Side-chain substitutions in an antibody Fv against adenosylmethionine decarboxylase

The target is adenosylmethionine decarboxylase from a Candidatus Bathyarchaeota archaeon: MIGVHLIIDGVLHHRVDKEVGIRILTELPALIGMKILAGPLVVEGLPENPGWTGFVIIDKSHIAIHTFHDGNGVCIDVFSCKTFNEEVVSCYLKKHLPLKKVKSQVLERSEK

The starting binder is an antibody Fv: VH: QVQLQESGPGLVKPSQTLSLTCSFSGFYSLIKYLMIGWIRQPSGKGLEWLAYIFWNDDKKYNPSLKSRLTISKDTSKNQVSLKITSVTAADTAVYFCARDSFGDFDYWGQGTLVTVSS VL: DIQMTQSTSSLSASVGDRVTITCRASQRVSTFLAWYQQKPGKAVKLLIYYTYTLESGVPSRFSGSGSGTDYTLTISSLQQEDFATYFCQQYKSYPLTFGQGTKLEIK

Here is the predicted structure of the unmutated complex.
Amino acid sequence: MIGVHLIIDGVLHHRVDKEVGIRILTELPALIGMKILAGPLVVEGLPENPGWTGFVIIDKSHIAIHTFHDGNGVCIDVFSCKTFNEEVVSCYLKKHLPLKKVKSQVLERSEK
Amino acid sequence: QVQLQESGPGLVKPSQTLSLTCSFSGFYSLIKYLMIGWIRQPSGKGLEWLAYIFWNDDKKYNPSLKSRLTISKDTSKNQVSLKITSVTAADTAVYFCARDSFGDFDYWGQGTLVTVSS
Amino acid sequence: DIQMTQSTSSLSASVGDRVTITCRASQRVSTFLAWYQQKPGKAVKLLIYYTYTLESGVPSRFSGSGSGTDYTLTISSLQQEDFATYFCQQYKSYPLTFGQGTKLEIK
């Protein structure tokens, strides 16, 4: 097994600022037992695709957040080369995002 | 269900060390992600956050008391301890332990009164 | 540090009234704000987190609003069991800080 990928798709009650993305990307790595190697970086999308993208690099791992201002969508990727408790991640996100609707999926990453 | 209970000495003399214990249960399957915080409330006054400990031994202290505070855990007993050194009358308060749910406190103990008096 | 101020220390109201309790932060807290209820002899109870979200088991007459530095807790129809002290708390940054409380008294 190369890693575990938690995929979260949701709808927000309202838009969130990039500051929220920075906080989540700063704090989540420790919750999954990892240290930040680079970032977080949060940038605006192109005008035709309004929202923001945040990303943080951890050891052979990453966390990404994408917001979509049209429809208040949010997509979150948590990929780690170590196992982690996805319920803890979900509880954290519930306290730091105005989630209205959410579904999640855990994928094992392996060449086999 | 989740249970938190504080215990403390009740009465402590000035300049001594105040020792508090938080006993908890109902977290067994998530114990390695448990965060416990300490909050105090002087009589008729507001709440003051003191410290937290994450079960991976990550800790934070209120800077206003940092040099006097020590938080620790005993995993074999499901306990978290807080020590406050060199106490004065200003440390008289009800002391609470609470589950830190990533910034807010979603479950609180009943609190234990500590009086600092000669 | 972010200071939380509840300018009203005490409010009087009657059962059935709409009550609003305010909280101001010294800096933006970006909706990372919680509300608590404290009754004598009882454990402190979380009512609302993330400014708007009711904790499980909290009656729907409680609601939260606000943004930036200004936040409110509203009780839409006051009940006798709502007599308590209410605290706001920010969790944008450490140290975590609380407002000094607003005591809600029943006329």

Binder residues carry H: for the heavy chain or L: for the light chain, and target residues have no prefix. Numbering runs sequentially along each chain, without an antibody scheme. All structures and binding outcomes here are computed predictions, not measurements.

The site is mostly helical. On the heavy side, H:Phe102 rests against Leu31, Cys91 and Tyr92, H:Tyr33 meets Asn85 and Val88, and H:Asp104 forms a salt bridge with Lys95. The light chain covers Glu19, Val20 and Arg23, the stretch from Lys94 to Pro98, and the loop residue His14. Each trial modifies the template, meaning the best design so far.

Trial 1. Following H:Phe102Met, predicted affinity falls sharply relative to the template. The phenylalanine, in CDR-H3, lies on the hydrophobic patch of Leu31, Cys91 and Tyr92. Methionine is also nonpolar, but its flexible chain probably cannot stand in for a broad, rigid ring. The variant cannot be placed reliably on the target and is set aside.

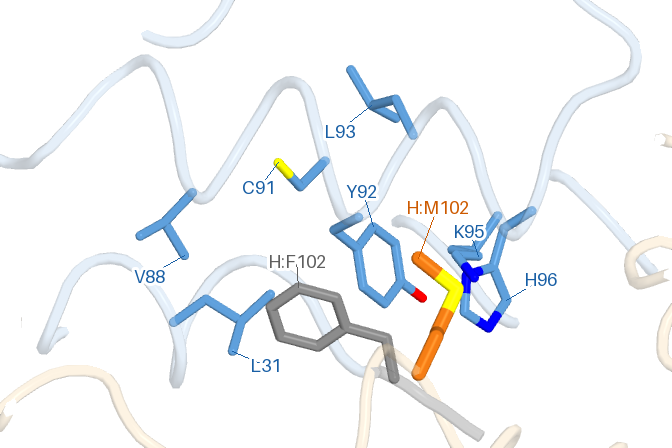
H:Phe102Met is laid onto the template's pose, with the old side chain gray, the new one orange, and target residues including Leu31, Cys91 and Tyr92 blue. Each close-up shows one of several predicted models, with close polar atoms joined by dashes; only those that persist from model to model count as bonds in the text.

Trial 2. Should L:Tyr91Asp be made, recognition of the target is expected to deteriorate. This CDR-L3 tyrosine leans on His96 and hydrogen-bonds to the Lys95 backbone, while its own backbone bonds to Arg23. The aspartate's contacts are uncertain, but replacing a large ring with a small charged group plausibly costs packing. The tyrosine stays.

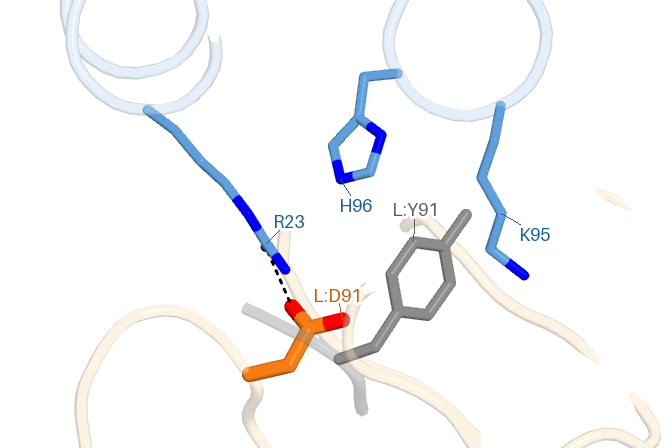
L:Tyr91Asp is shown with Arg23, Lys95 and His96.

Trial 3. Compared with the template, the binder carrying L:Lys92Ser shows essentially no change in predicted affinity. The lysine bonds to Arg23 through its backbone, whereas serine only grazes that residue. The long, charged side chain therefore seems to contribute little. The template is unchanged.

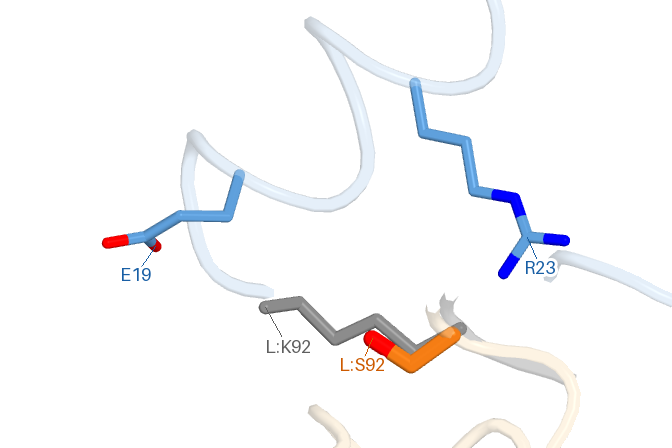
L:Lys92Ser is shown with Glu19 and Arg23.

Trial 4. Carrying L:Tyr91Asp and L:Lys92His, the binder forms a much weaker modelled interaction than the template. Both original residues make backbone hydrogen bonds to Arg23, and the variant has no dependable placement. The pair fares worse than the aspartate alone, suggesting that histidine adds a penalty in this setting. Neither is kept.

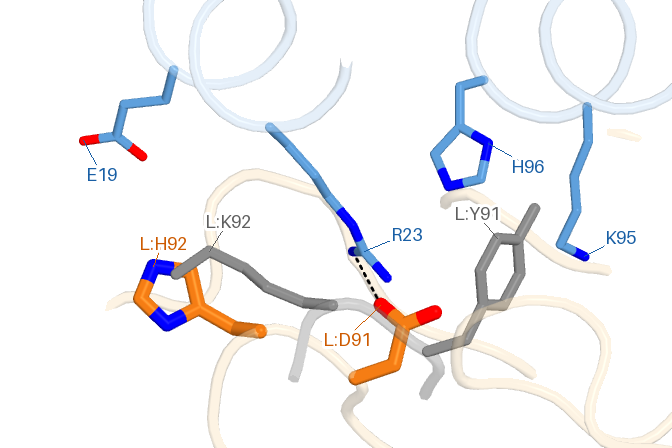
L:Tyr91Asp and L:Lys92His appear with Glu19, Arg23, Lys95 and His96.

Trial 5. Think of H:Phe102Ile as a large downgrade to predicted binding. A branched aliphatic side chain replaces the ring that meets Leu31, Cys91 and Tyr92, and the binding geometry becomes uncertain. Together with the methionine result, this suggests that the position needs aromatic shape or size as well as hydrophobicity. Phenylalanine remains.

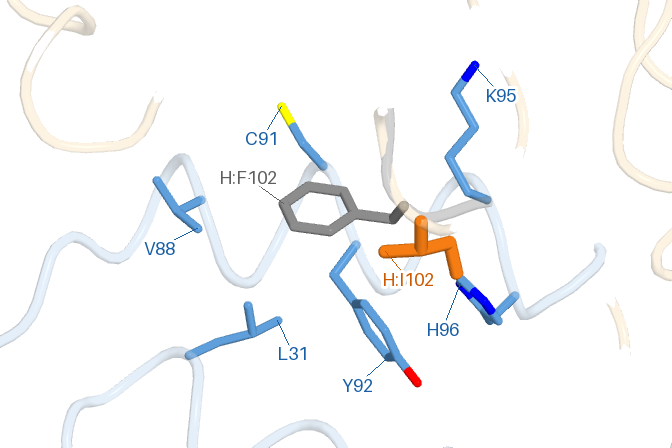
H:Phe102Ile is laid onto the template's pose near Leu31, Cys91 and Tyr92.

Trial 6. With the template as reference, computed affinity decreases after L:Tyr49Asn. This framework tyrosine lies against Lys94 and Lys95, whose long hydrocarbon stems offer nonpolar surface. Asparagine may be too short and polar to cover them, although its contacts cannot be assigned with confidence. The substitution is dropped.

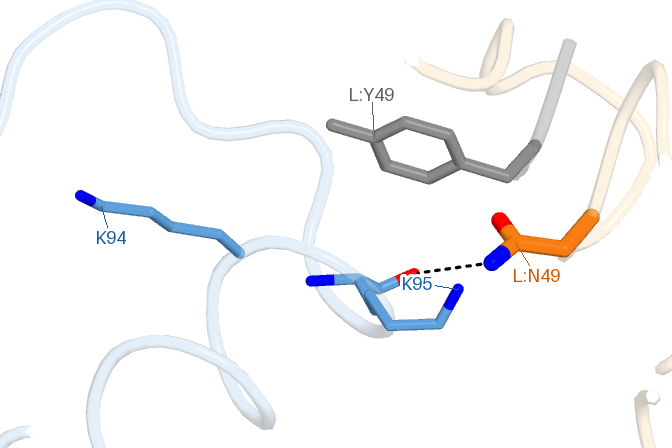
L:Tyr49Asn is shown with Lys94 and Lys95.

Trial 7. If L:Tyr52Arg and L:Tyr91Phe are made together, recognition is predicted to improve. In CDR-L2, the arginine keeps the packing against His14 and adds a hydrogen bond to it. L:Phe91 retains the backbone bond to Arg23 but gives up the tyrosine's contacts with Lys95 and His96. Elsewhere, H:Phe54 reaches Ala30, and H:Phe102 trades Cys91 for Glu27 and a backbone bond to Arg23. Packing lapses between H:Asp104 and Lys95, and between L:Phe32 and His96. Neither substitution can be credited alone, and both enter the template.

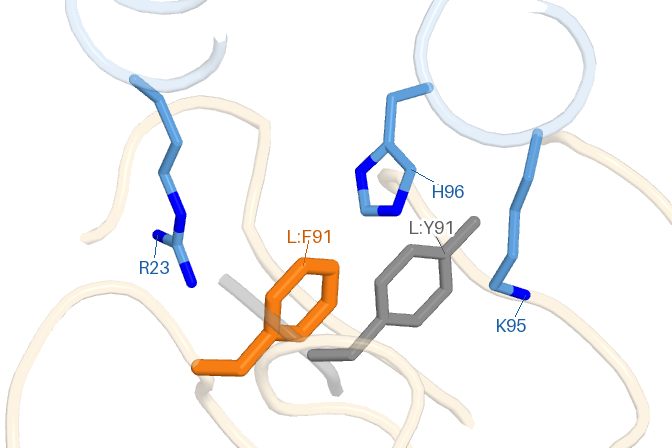
L:Tyr91Phe is shown with Arg23, Lys95 and His96.

Trial 8. Against the template, the binder carrying H:Asp104Leu shows a large gain in predicted affinity. This CDR-H3 position exchanges a salt bridge to Lys95 for packing against it, while L:Glu55 takes over the charge pairing. H:Ser101 also gains a hydrogen bond to His96, and L:Tyr50 reaches Val20. A likely reading is that Lys95 now has a nonpolar partner for its stem as well as an acid for its tip. The leucine is carried forward.

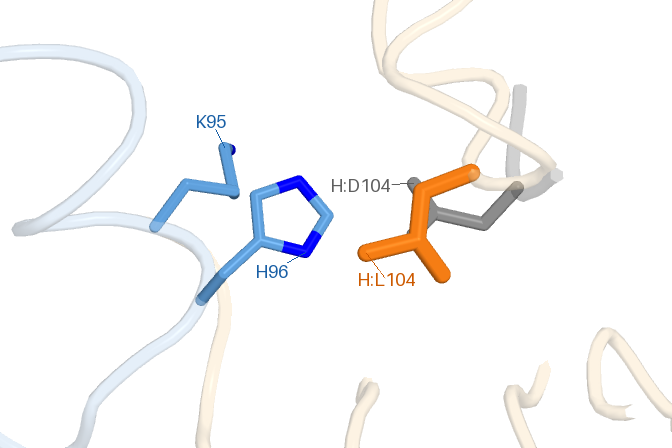
H:Asp104Leu appears with Lys95 and His96.

Trial 9. With H:Tyr33Ile and L:Phe91Tyr, the modelled interaction is far weaker than the template's. In CDR-H1, isoleucine keeps the contact with Val88 but loses Asn85. The restored L:Tyr91 holds its backbone bond to Arg23 and adds packing there, while L:Tyr50 gains Pro98 and loses its hydrogen bond to His96. Either substitution could be responsible, and neither is retained.

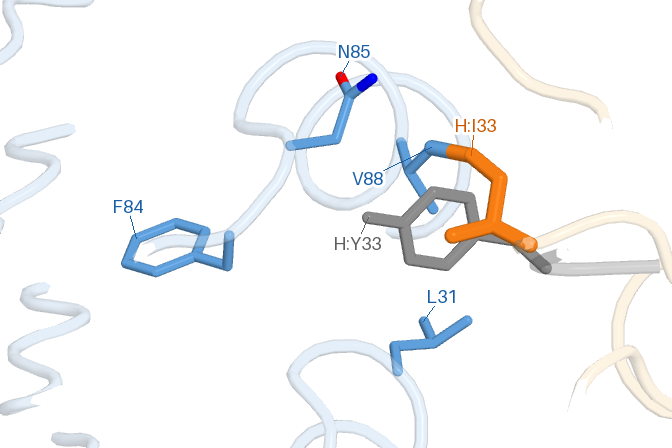
H:Tyr33Ile is shown with Leu31, Phe84, Asn85 and Val88.

Trial 10. Read L:Tyr50Ala as a major downgrade to expected binding. This CDR-L2 tyrosine spans Val20 and His96 and hydrogen-bonds to the latter, whereas alanine touches only Pro98. The bond from L:Ser30 to Glu19 also disappears. A new salt bridge from L:Arg28 to Asp17 and packing of L:Phe91 against His96 apparently cannot compensate, so the template stands.

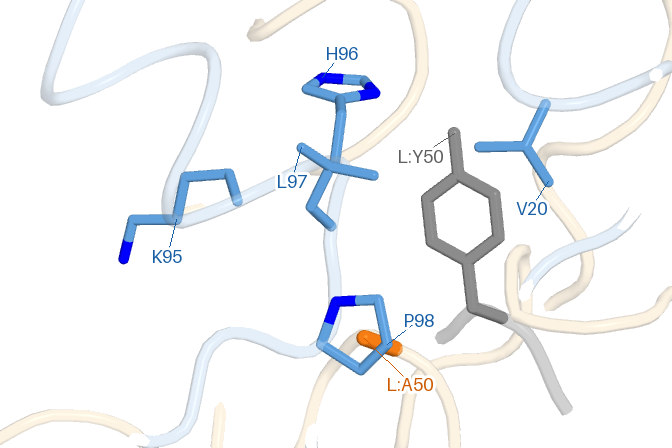
L:Tyr50Ala appears with target residues including Val20, His96 and Pro98.

Trial 11. Following L:Phe91Asp, predicted affinity drops below the template's. The aspartate keeps the backbone bond to Arg23 and adds a salt bridge, and L:Tyr49 gains a bond to the Lys95 backbone. However, H:Phe102 loses its bond to Arg23, H:Leu104 leaves Lys95, and L:Tyr50 leaves Val20. As in trial 2, a ring seems more useful here than a charge, perhaps because it supports its neighbours. Phenylalanine stays.

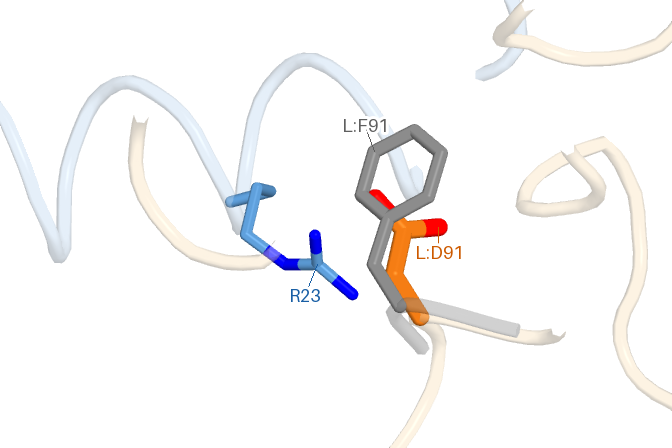
L:Phe91Asp is shown with Arg23.

Trial 12. Should L:Phe32Tyr be made, recognition is expected to deteriorate severely. This CDR-L1 ring sits against Glu19, Val20 and Arg23. Tyrosine adds only a hydroxyl, which might crowd the site or be buried without a partner, but there is no trustworthy structure of the variant to settle the cause. It is not adopted.

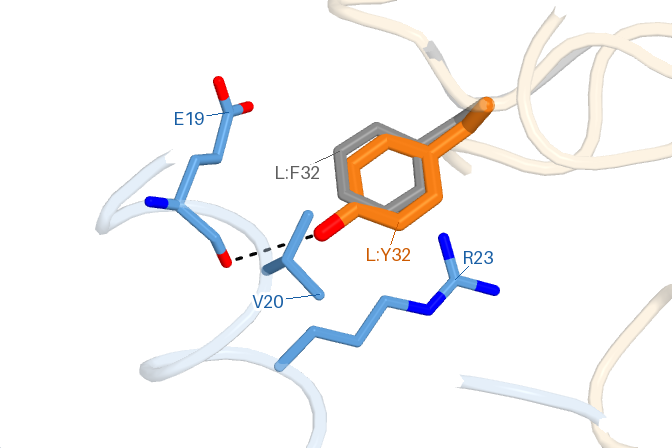
L:Phe32Tyr is shown with Glu19, Val20 and Arg23.

Trial 13. In comparison to the template, the binder carrying L:Tyr49Met shows a gain in computed affinity. Both side chains lie against Lys95, and the only other difference is that L:Phe32 loses touch with Val20, so the contacts do not explain the gain. A flexible, nonpolar chain may simply fit the lysine stem better than either tyrosine or asparagine. Methionine joins the template.

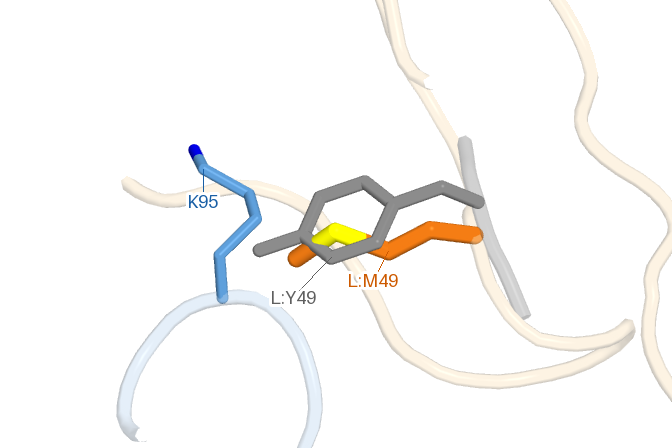
L:Tyr49Met appears with Lys95.

Trial 14. Carrying H:Phe54Val and L:Phe91Gln, the binder is predicted to interact more weakly than the template. In CDR-H2, valine loses the ring's hold on Ala30 and Leu31 and finds no lasting replacement. Glutamine keeps the backbone bond to Arg23 but not the packing, and H:Phe102 loses its own bond to Arg23. Meanwhile, L:Phe32 regains Val20 and L:Arg52 bonds to the Arg15 backbone. Removing either ring could account for the decline, and both rings stay.

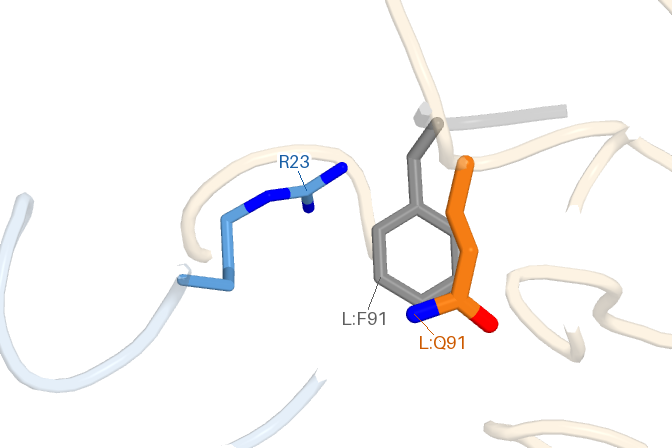
L:Phe91Gln is shown with Arg23.

Trial 15. Think of H:Ser101Gly as a downgrade to modelled binding. This CDR-H3 serine bonds to His96 through both backbone and hydroxyl, and glycine keeps only the backbone bond. L:Lys92 also loses its bond to Arg23, although L:Phe32 picks up Val20. The missing hydroxyl, perhaps along with a looser loop, is the likely cost. Serine is retained.

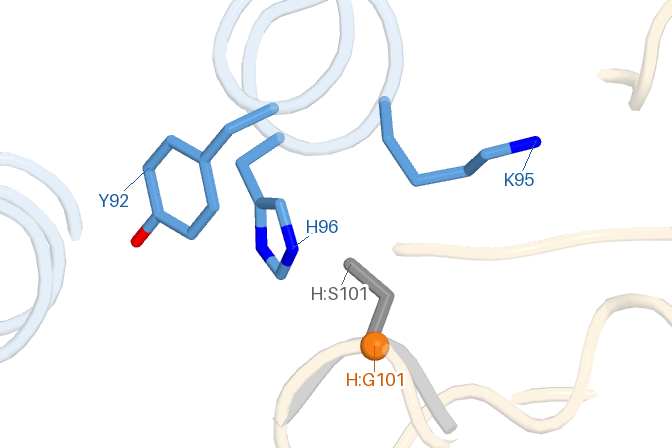
H:Ser101Gly appears with Tyr92, Lys95 and His96.

Trial 16. After H:Leu104Thr, predicted affinity falls far below the template's. Leucine rests against Lys95 and His96, whereas threonine makes no persistent contact with the target. H:Ser101 loses its backbone bond to His96, while H:Tyr33 gains Leu31. Like aspartate, threonine probably offers too little nonpolar surface for this position. The template keeps leucine.

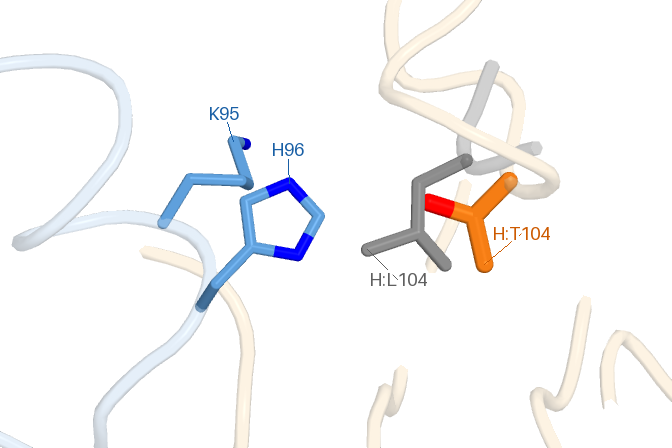
H:Leu104Thr is shown with Lys95 and His96.

Trial 17. If L:Phe32Asp is made, recognition is predicted to worsen. Ring packing against Glu19 and Arg23 gives way to a salt bridge with Arg23. L:Tyr50 gains contact with that arginine, while L:Lys92 loses its backbone bond to it. The new charge pair seems not to repay the lost packing, and nearby Glu19 may repel the aspartate. The template is unchanged.

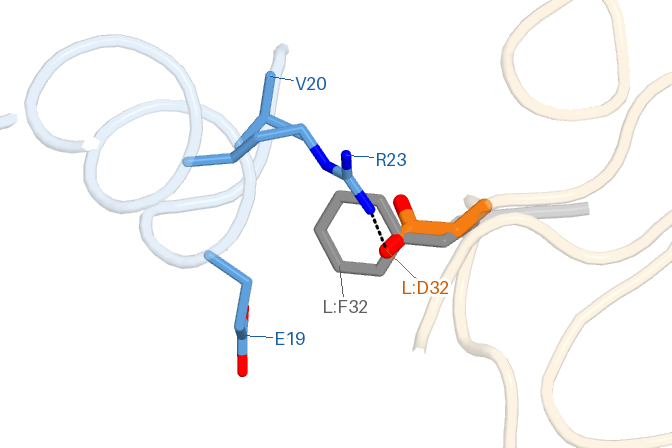
L:Phe32Asp appears with Glu19, Val20 and Arg23.

The best design overall comes from trial 13. It carries H:Asp104Leu, L:Tyr49Met, L:Tyr52Arg and L:Tyr91Phe, has a confidently modelled interface, and is predicted to bind far better than the starting Fv.

Its sequence is: VH: QVQLQESGPGLVKPSQTLSLTCSFSGFYSLIKYLMIGWIRQPSGKGLEWLAYIFWNDDKKYNPSLKSRLTISKDTSKNQVSLKITSVTAADTAVYFCARDSFGLFDYWGQGTLVTVSS VL: DIQMTQSTSSLSASVGDRVTITCRASQRVSTFLAWYQQKPGKAVKLLIMYTRTLESGVPSRFSGSGSGTDYTLTISSLQQEDFATYFCQQFKSYPLTFGQGTKLEIK

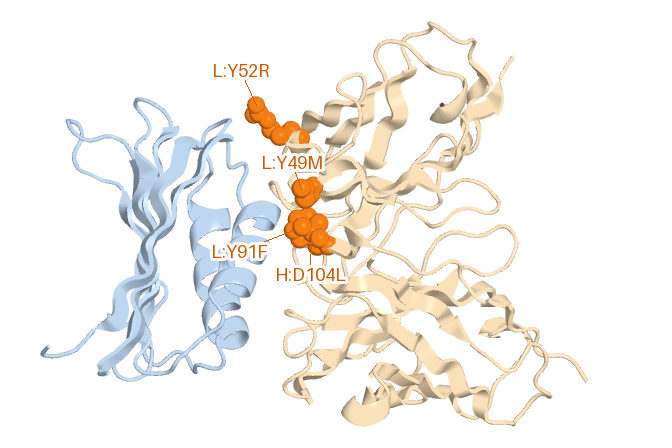
The whole final complex is shown with the target pale blue, the binder pale orange, and the side chains that differ from the start as orange spheres.

Around Lys95 and His96, the predictions favor nonpolar packing with polar partners alongside. Leucine at H:104 and methionine at L:49 lie against Lys95, while L:Glu55 and H:Asp106 pair with its charge. His96 is best served by keeping the hydrogen-bonding side chains of H:Ser101 and L:Tyr50.

Across Glu19, Arg23, Glu27 and Tyr92, the predictions favor rings: phenylalanine at H:102 and L:32, and an aromatic residue at L:91. The case for H:Tyr33, H:Phe54 and L:Arg52, and for phenylalanine over tyrosine at L:91, is less certain because it rests on paired substitutions. Position L:92 contributes through its backbone and tolerates serine.

The predictions argue against short polar residues at H:104 or L:49, methionine or isoleucine at H:102, an added hydroxyl at L:32, and trimming the side chains at L:50 or H:101. They also disfavor trading a ring for an aspartate beside Arg23: at both L:32 and L:91 a salt bridge can form, yet predicted binding weakens.